The site on this DUF4440 domain-containing protein poses a mixed chemical problem. Its strands and loops present aromatic rings and a methionine among charged side chains and exposed backbone, so a helical minibinder has to cover greasy patches without stranding the polar groups beside them. All the structures and binding effects below come from computation, not experiment.

Target sequence: MGEEAKISELYKDYWDYMIEKNIEGLRNLMSSDYCLYHMTGVKQSADEFIEGLKNGTFYYYSAEHDDIVVSVDGDVATMTGKSRVVAAVYGGGKRSWRLQGDFTLRKENENWKFTSSRASTY

Starting binder: GLSSDFDARRFLARMREALREAEAEPDDEKVSQDFLFFLDWAAYYAKRLFTPEEKRISRELAARMHALLDRVERERQ

Co-folded model of the target and the binder:
């Protein structure tokens, strides 16, 4: 499996784990310095994001992946994922969203880890 | 989840920018999504982290976002 295909599978795992609330799986996909930057200007560490899953601030129900584009340069990579996601966040209603994630990754001990993400819509 | 690095001025500036962009180049689908994100997040953070002045600004921006969303819905019909 090529590096781009591996990273594409990690992006699908990322969404699966959020839907399943698989906290250990999510932590294993994220570097220790992972940070999420939302289009609203909100910034969250991995711990802060995971706490939101645990306490019910975010609920994710399904994801369908429209596009996954990966670019690998040695031990670093970038990718863009576009997915139609059903979610209820921040006390809002359950809604369908077209969510875009722009991620950076770093290869750590032969395993790719997400190091940052920027969340927006498409 | 709460953000330990939350900055209400940045949030409100991004909210204002989203309105300005929508007024300049309307995109009904993207407007609907982005405004709903801002409205949900503003309601969450206003209860928890906004000063009275920031709540007032947030309410003004939210009213403008709701007005544009209502217009988009009417034009679909």
């Amino acid at each position: 499996m090529g590096e781009e295909a591996k990273i594409s599978e990690l992006y699908k795992d990322y969404w699966d784990y959020m839907i399943e609330k698989n906290i250990e799986g999510l932590r294993n996909l994220m570097s220790s310095d992972y940070c999420l930057y939302h289009m609203t200007g909100v910034k969250q560490s991995a711990d802060e994001f995971i706490e939101g899953l645990k306490n019910g601030t975010f609920y994710y129900y399904s994801a369908e992946h429209d596009d996954i584009v990966v670019s690998v340069d040695g031990d670093v990579a970038t990718m863009t994922g576009k997915s139609r996601v059903v979610a209820a966040v921040y006390g809002g209603g359950k809604r369908s969203w077209r969510l875009q994630g722009d991620f950076t990754l770093r290869k750590e001990n032969e395993n790719w880890k997400f190091t940052s993400s920027r969340a927006s819509t498409y | 989840g709460l953000s330990s690095d939350f900055d209400a001025r940045r949030f409100l500036a991004r909210m204002r920018e989203a309105l300005r962009e929508a007024e300049a180049e309307p995109d009904d689908e993207k407007v609907s999504q982005d405004f709903l994100f801002f409205l949900d997040w503003a309601a969450y953070y206003a209860k928890r982290l906004f000063t009275p002045e920031e709540k007032r600004i947030s309410r003004e921006l939210a009213a403008r976002m709701h007005a544009l969303l209502d217009r988009v819905e009417r034009e679909r019909q």

The binder's N-terminal loop lies along target K43, Q44 and E48, and its first helix crosses target M39 to G41. Its second helix runs from target R98 and T121, past W97, to Y90. The starting binder serves as the current lead until a design improves on it.

The first design combines R14->F and L36->G, and predicted affinity is essentially unchanged. Binder R14 hydrogen bonds to the backbone of target M39, whereas phenylalanine can only lean against M39 and T40. Glycine gives up the leucine's contact with target W97 and just grazes R95. New polar contacts elsewhere, including a salt bridge from binder E29 to target R98, may offset these losses. Neither replacement is kept.

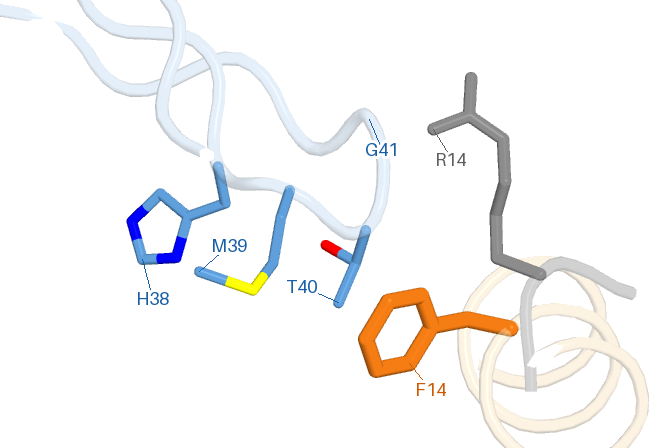
R14->F beside target H38, M39, T40 and G41, with the old side chain gray, the new one orange and target residues blue. The close-ups each come from a single predicted structure, whose polar contacts are dashed; only those that persist from model to model count as bonds in the text.

With Q33->M and F38->M, the design is expected to be a much weaker binder. Binder Q33 lies against target W97, R98 and T121 and hydrogen bonds to the backbone of R98 and Y122. Methionine lacks the amide for those bonds and touches only target M39. Position 38 loses target T40, and the binder docks differently. Either replacement could be responsible.

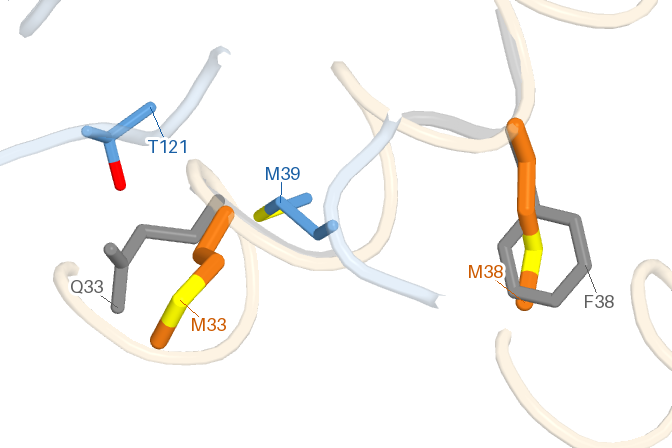
Q33->M and F38->M near target M39 and T121, with the old binder laid onto the new pose.

Pairing F37->L with D40->Y is predicted to stabilize the complex. Binder F37 reaches target M39, W97, L99 and T121, while the smaller leucine keeps only W97. At position 40, a salt bridge to target R95 gives way to a tyrosine ring against G92 and W97, and binder D27 gains a salt bridge with target R98. Sharing W97 between a leucine and a ring plausibly suits this patch, though neither replacement is tested alone. Both pass into the current lead.

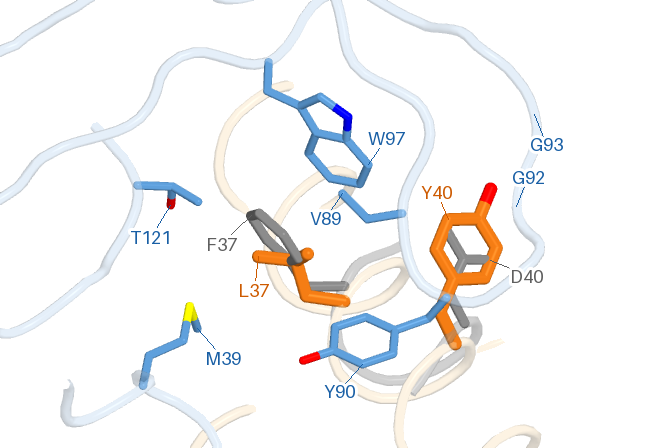
F37->L and D40->Y among target M39, Y90, G92, W97 and T121.

Predicted affinity falls with K30->S and Q33->R. Binder K30 hydrogen bonds to target T121 and rests against Y122, and serine, probably too short, holds neither. Arginine at 33 still touches T121 but loses the glutamine's backbone bonds, and the binder takes up another pose.

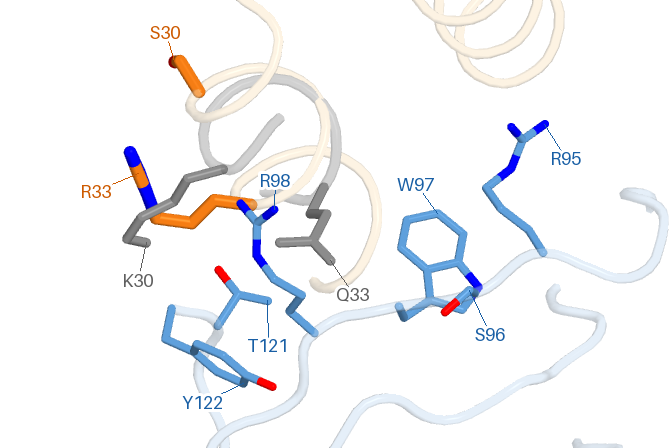
Q33->R and K30->S with target W97, R98, T121 and Y122.

The combination of S3->T and F11->V is computed to be strongly unfavorable. Binder S3 hydrogen bonds to the backbone of target K43, and F11 covers target T40. Neither of the beta-branched substitutes keeps a lasting contact. The binder shifts, and its N-terminal loop also lets go of target Q44 and E48.

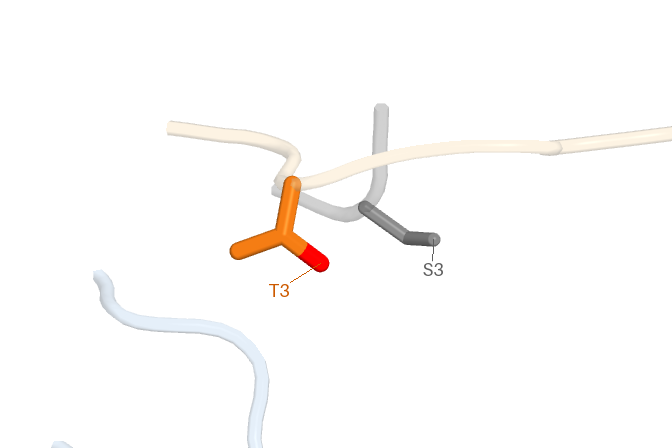
S3->T, with the old binder laid onto the new pose and no target residue close enough to draw.

When K30->L accompanies Q33->Y, the modelled interface deteriorates sharply. Leucine cannot donate the lysine's hydrogen bond and falls away from the target. Tyrosine touches target M39 and T121 in a different binding pose, without the bonds to R98 and Y122. Added hydrophobic surface seems a poor exchange for well-placed polar groups here.

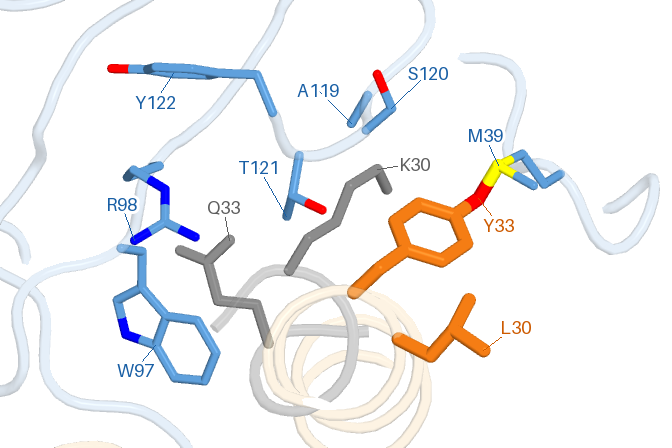
Q33->Y and K30->L near target M39, W97, R98, T121 and Y122.

F11->L together with E29->Q is predicted to destabilize the complex severely. Leucine does not reproduce the ring's contact with target T40. In the current lead, binder E29 forms a salt bridge with target R95 and lies against R98. Neutral glutamine instead bonds to the backbone of target T121, with the binder docked another way.

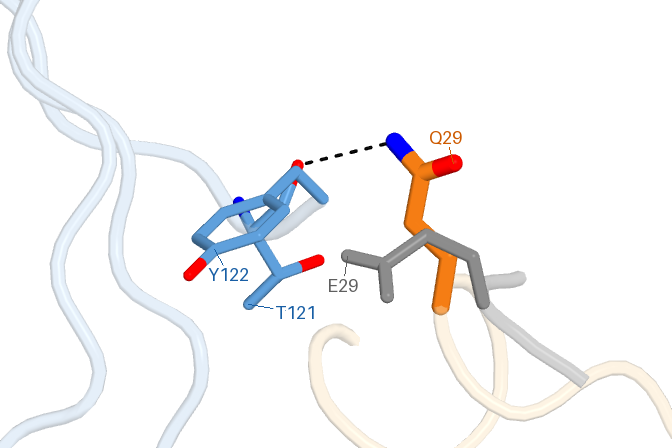
E29->Q near target T121 and Y122, with the old binder laid onto the new pose.

A design carrying F38->K and Y44->H is expected to be a far weaker binder. The local contacts do not explain this: lysine still meets target M39 and T40, and histidine keeps the tyrosine's hydrogen bond to T57 and its contact with Y90. The visible losses are in the binder's N-terminal loop, which drops hydrogen bonds to target K43, Q44 and E48.

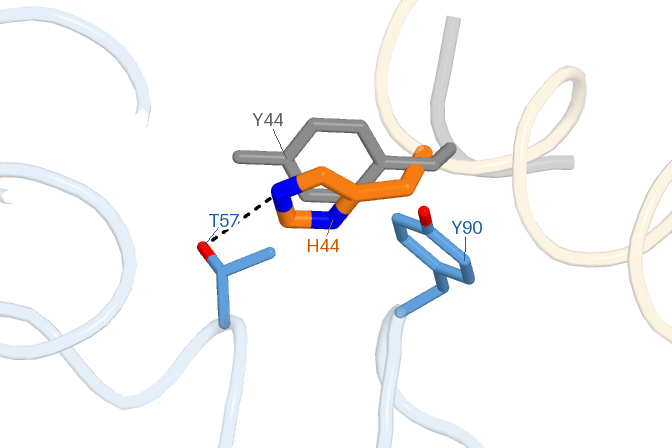
Y44->H beside target T57 and Y90.

K30->R on its own lowers predicted affinity. Arginine preserves the charge but only brushes target T121 and Y122, without the lysine's hydrogen bond. The salt bridge between binder D27 and target R98 also goes. Since serine and leucine miss this spot too, I infer that it suits lysine's particular reach and small charged tip.

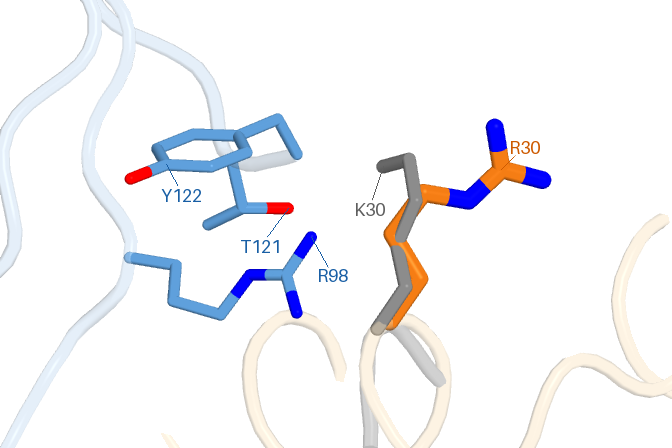
K30->R with target R98, T121 and Y122.

The single replacement E29->W is computed to be highly unfavorable. Tryptophan stays against target R98 but cannot form the salt bridge with R95, and the binder's N-terminal loop loses its bonds to target Q44 and E48. Taken with the glutamine variant, this suggests that an acid belongs near these arginines.

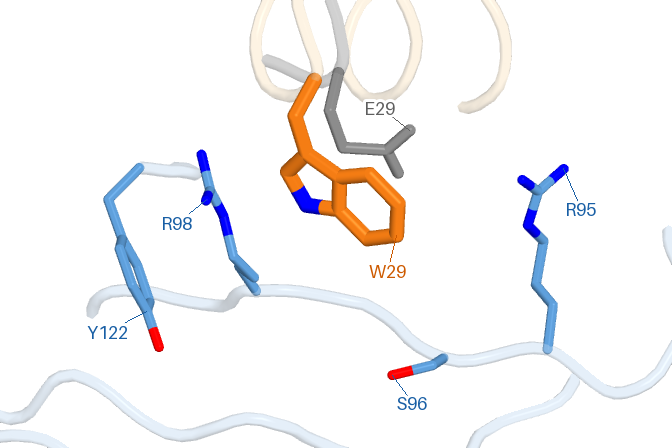
E29->W among target R95, S96, R98 and Y122.

With K30->F and F38->Y, predicted affinity falls steeply. Phenylalanine at 30 finds no stable partner in place of target T121 and Y122. Tyrosine at 38 adds only a hydroxyl, yet hardly reaches target M39 and T40. The binder slides, again releasing target Q44 and E48.

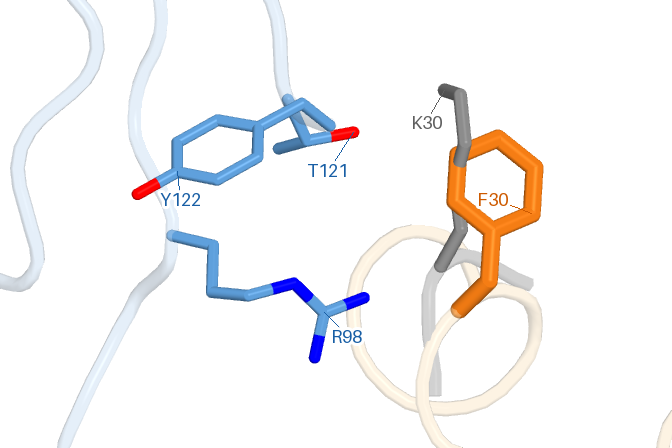
K30->F near target R98, T121 and Y122.

The modelled interface deteriorates markedly with R10->E and D34->V. Binder R10 donates a hydrogen bond to the backbone of target G41, while D34 bonds to target T121 and touches M39. Glutamate is no such donor, and valine has no polar group. Both positions disengage, and the binder docks differently.

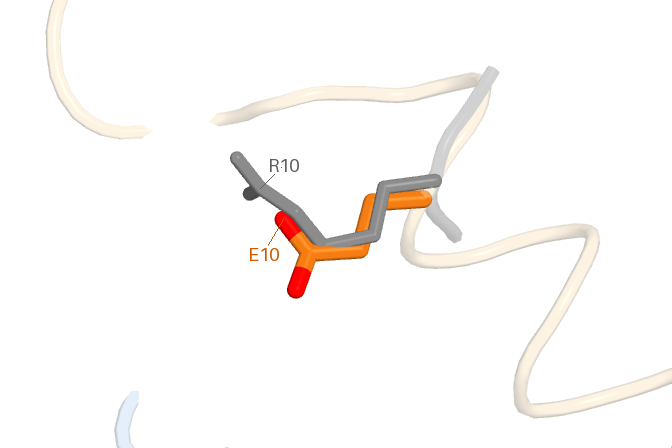
R10->E, with the old binder laid onto the new pose and no target residue near enough to draw.

L2->I plus L37->Q is expected to give a much weaker binder. Binder L2 only skims target E48, so the isoleucine has little contact to lose. Glutamine at 37 leaves target W97 for M39 as the pose shifts. Both phenylalanine and leucine sit against W97, so a polar amide there is the likelier culprit, though it is not isolated.

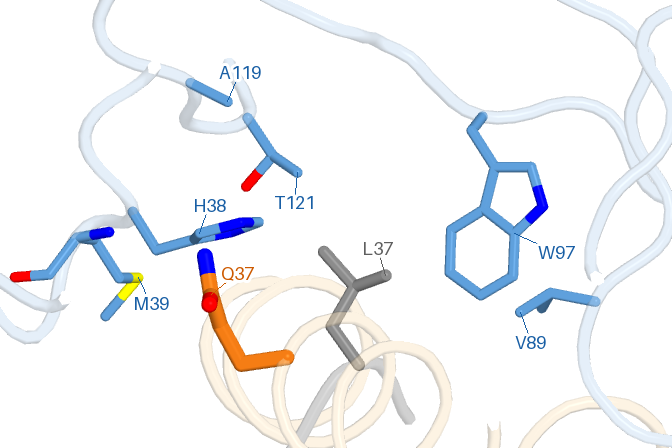
L37->Q among target H38, M39, V89, W97 and T121.

W41->F alone is predicted to stabilize the complex. Phenylalanine touches the same target residues as tryptophan: H38, T40, V42 and Y90. Meanwhile, binder Y45 regains a hydrogen bond to target Y90 that was lost when positions 37 and 40 changed. The smaller ring may fill this spot while letting the helix settle more comfortably. F41 joins L37 and Y40 in the current lead.

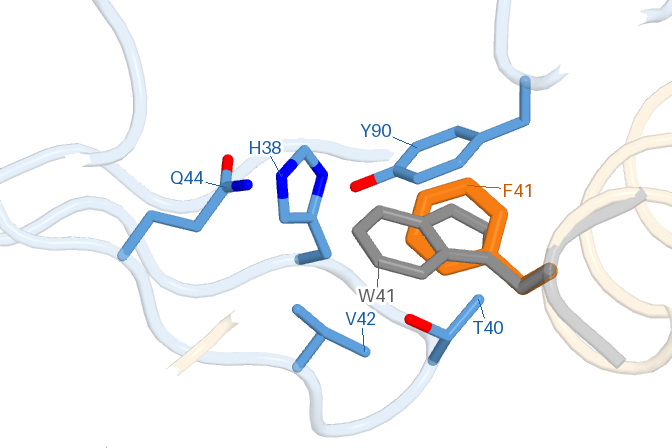
W41->F with target H38, T40, V42, Q44 and Y90.

F11->I, also made alone, is computed to be very unfavorable. Isoleucine still touches target T40, but binder S4, D5 and F6 lose interactions with target E48, K43 and V42, respectively. Designs with valine or leucine here also lose predicted affinity, so the aromatic ring may help position the N-terminal loop.

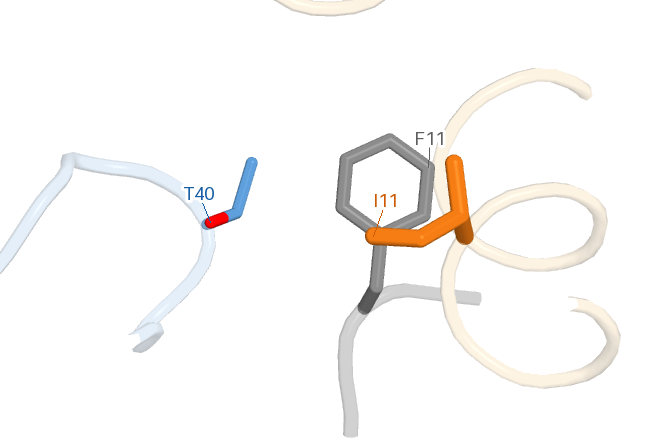
F11->I beside target T40.

Predicted affinity falls a long way with F41->N and Y45->F. Asparagine hydrogen bonds to target H38 and touches M39, but abandons T40, V42 and Y90. Without its hydroxyl, position 45 keeps V42 and loses Y90 altogether. The binder adopts another pose, probably because this aromatic cluster has come apart.

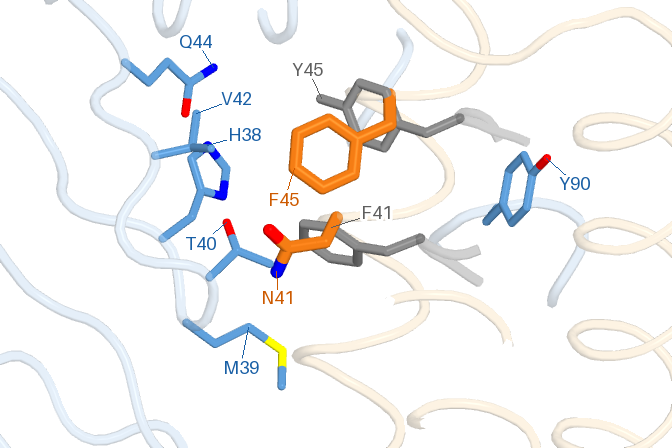
F41->N and Y45->F among target H38, M39, T40, V42 and Y90.

The best design overall carries F37->L, D40->Y and W41->F. It is expected to be a far stronger binder than the starting one, and its interface is modelled with confidence.

Final binder: GLSSDFDARRFLARMREALREAEAEPDDEKVSQDFLLFLYFAAYYAKRLFTPEEKRISRELAARMHALLDRVERERQ

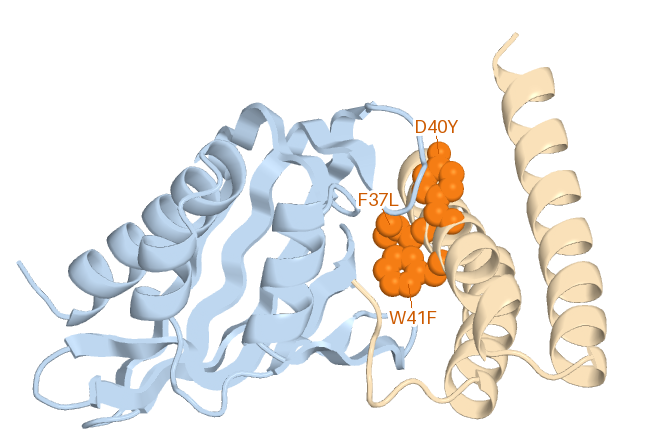
The whole final complex, with the target pale blue, the binder pale orange and the side chains that differ from the start as orange spheres.

Against this target, the predictions favor a hydrophobic, largely aromatic face on the binder's second helix. That means L37 and Y40 against target W97, F38 over M39 and T40, phenylalanine rather than tryptophan at 41, and Y44 and Y45 around target Y90. At the target's C-terminal end they favor specific polar side chains: lysine at binder 30, an amide at 33 for the exposed backbone, D34 for target T121, and acids at 27 and 29 near the target's arginines. Nearer the binder's N-terminus, they favor an aromatic ring at 11, a hydrogen bond donor at 10, and S3, S4 and D5 holding target K43 and E48. Binder R14 and L36 appear more negotiable, at least as a pair.

The evidence is clearest at binder positions 11, 29, 30 and 41, where replacements are tested singly. The predictions argue against swapping the polar anchors for hydrophobic residues, putting polar groups into the hydrophobic face, and assuming that a conservative replacement such as lysine to arginine is harmless.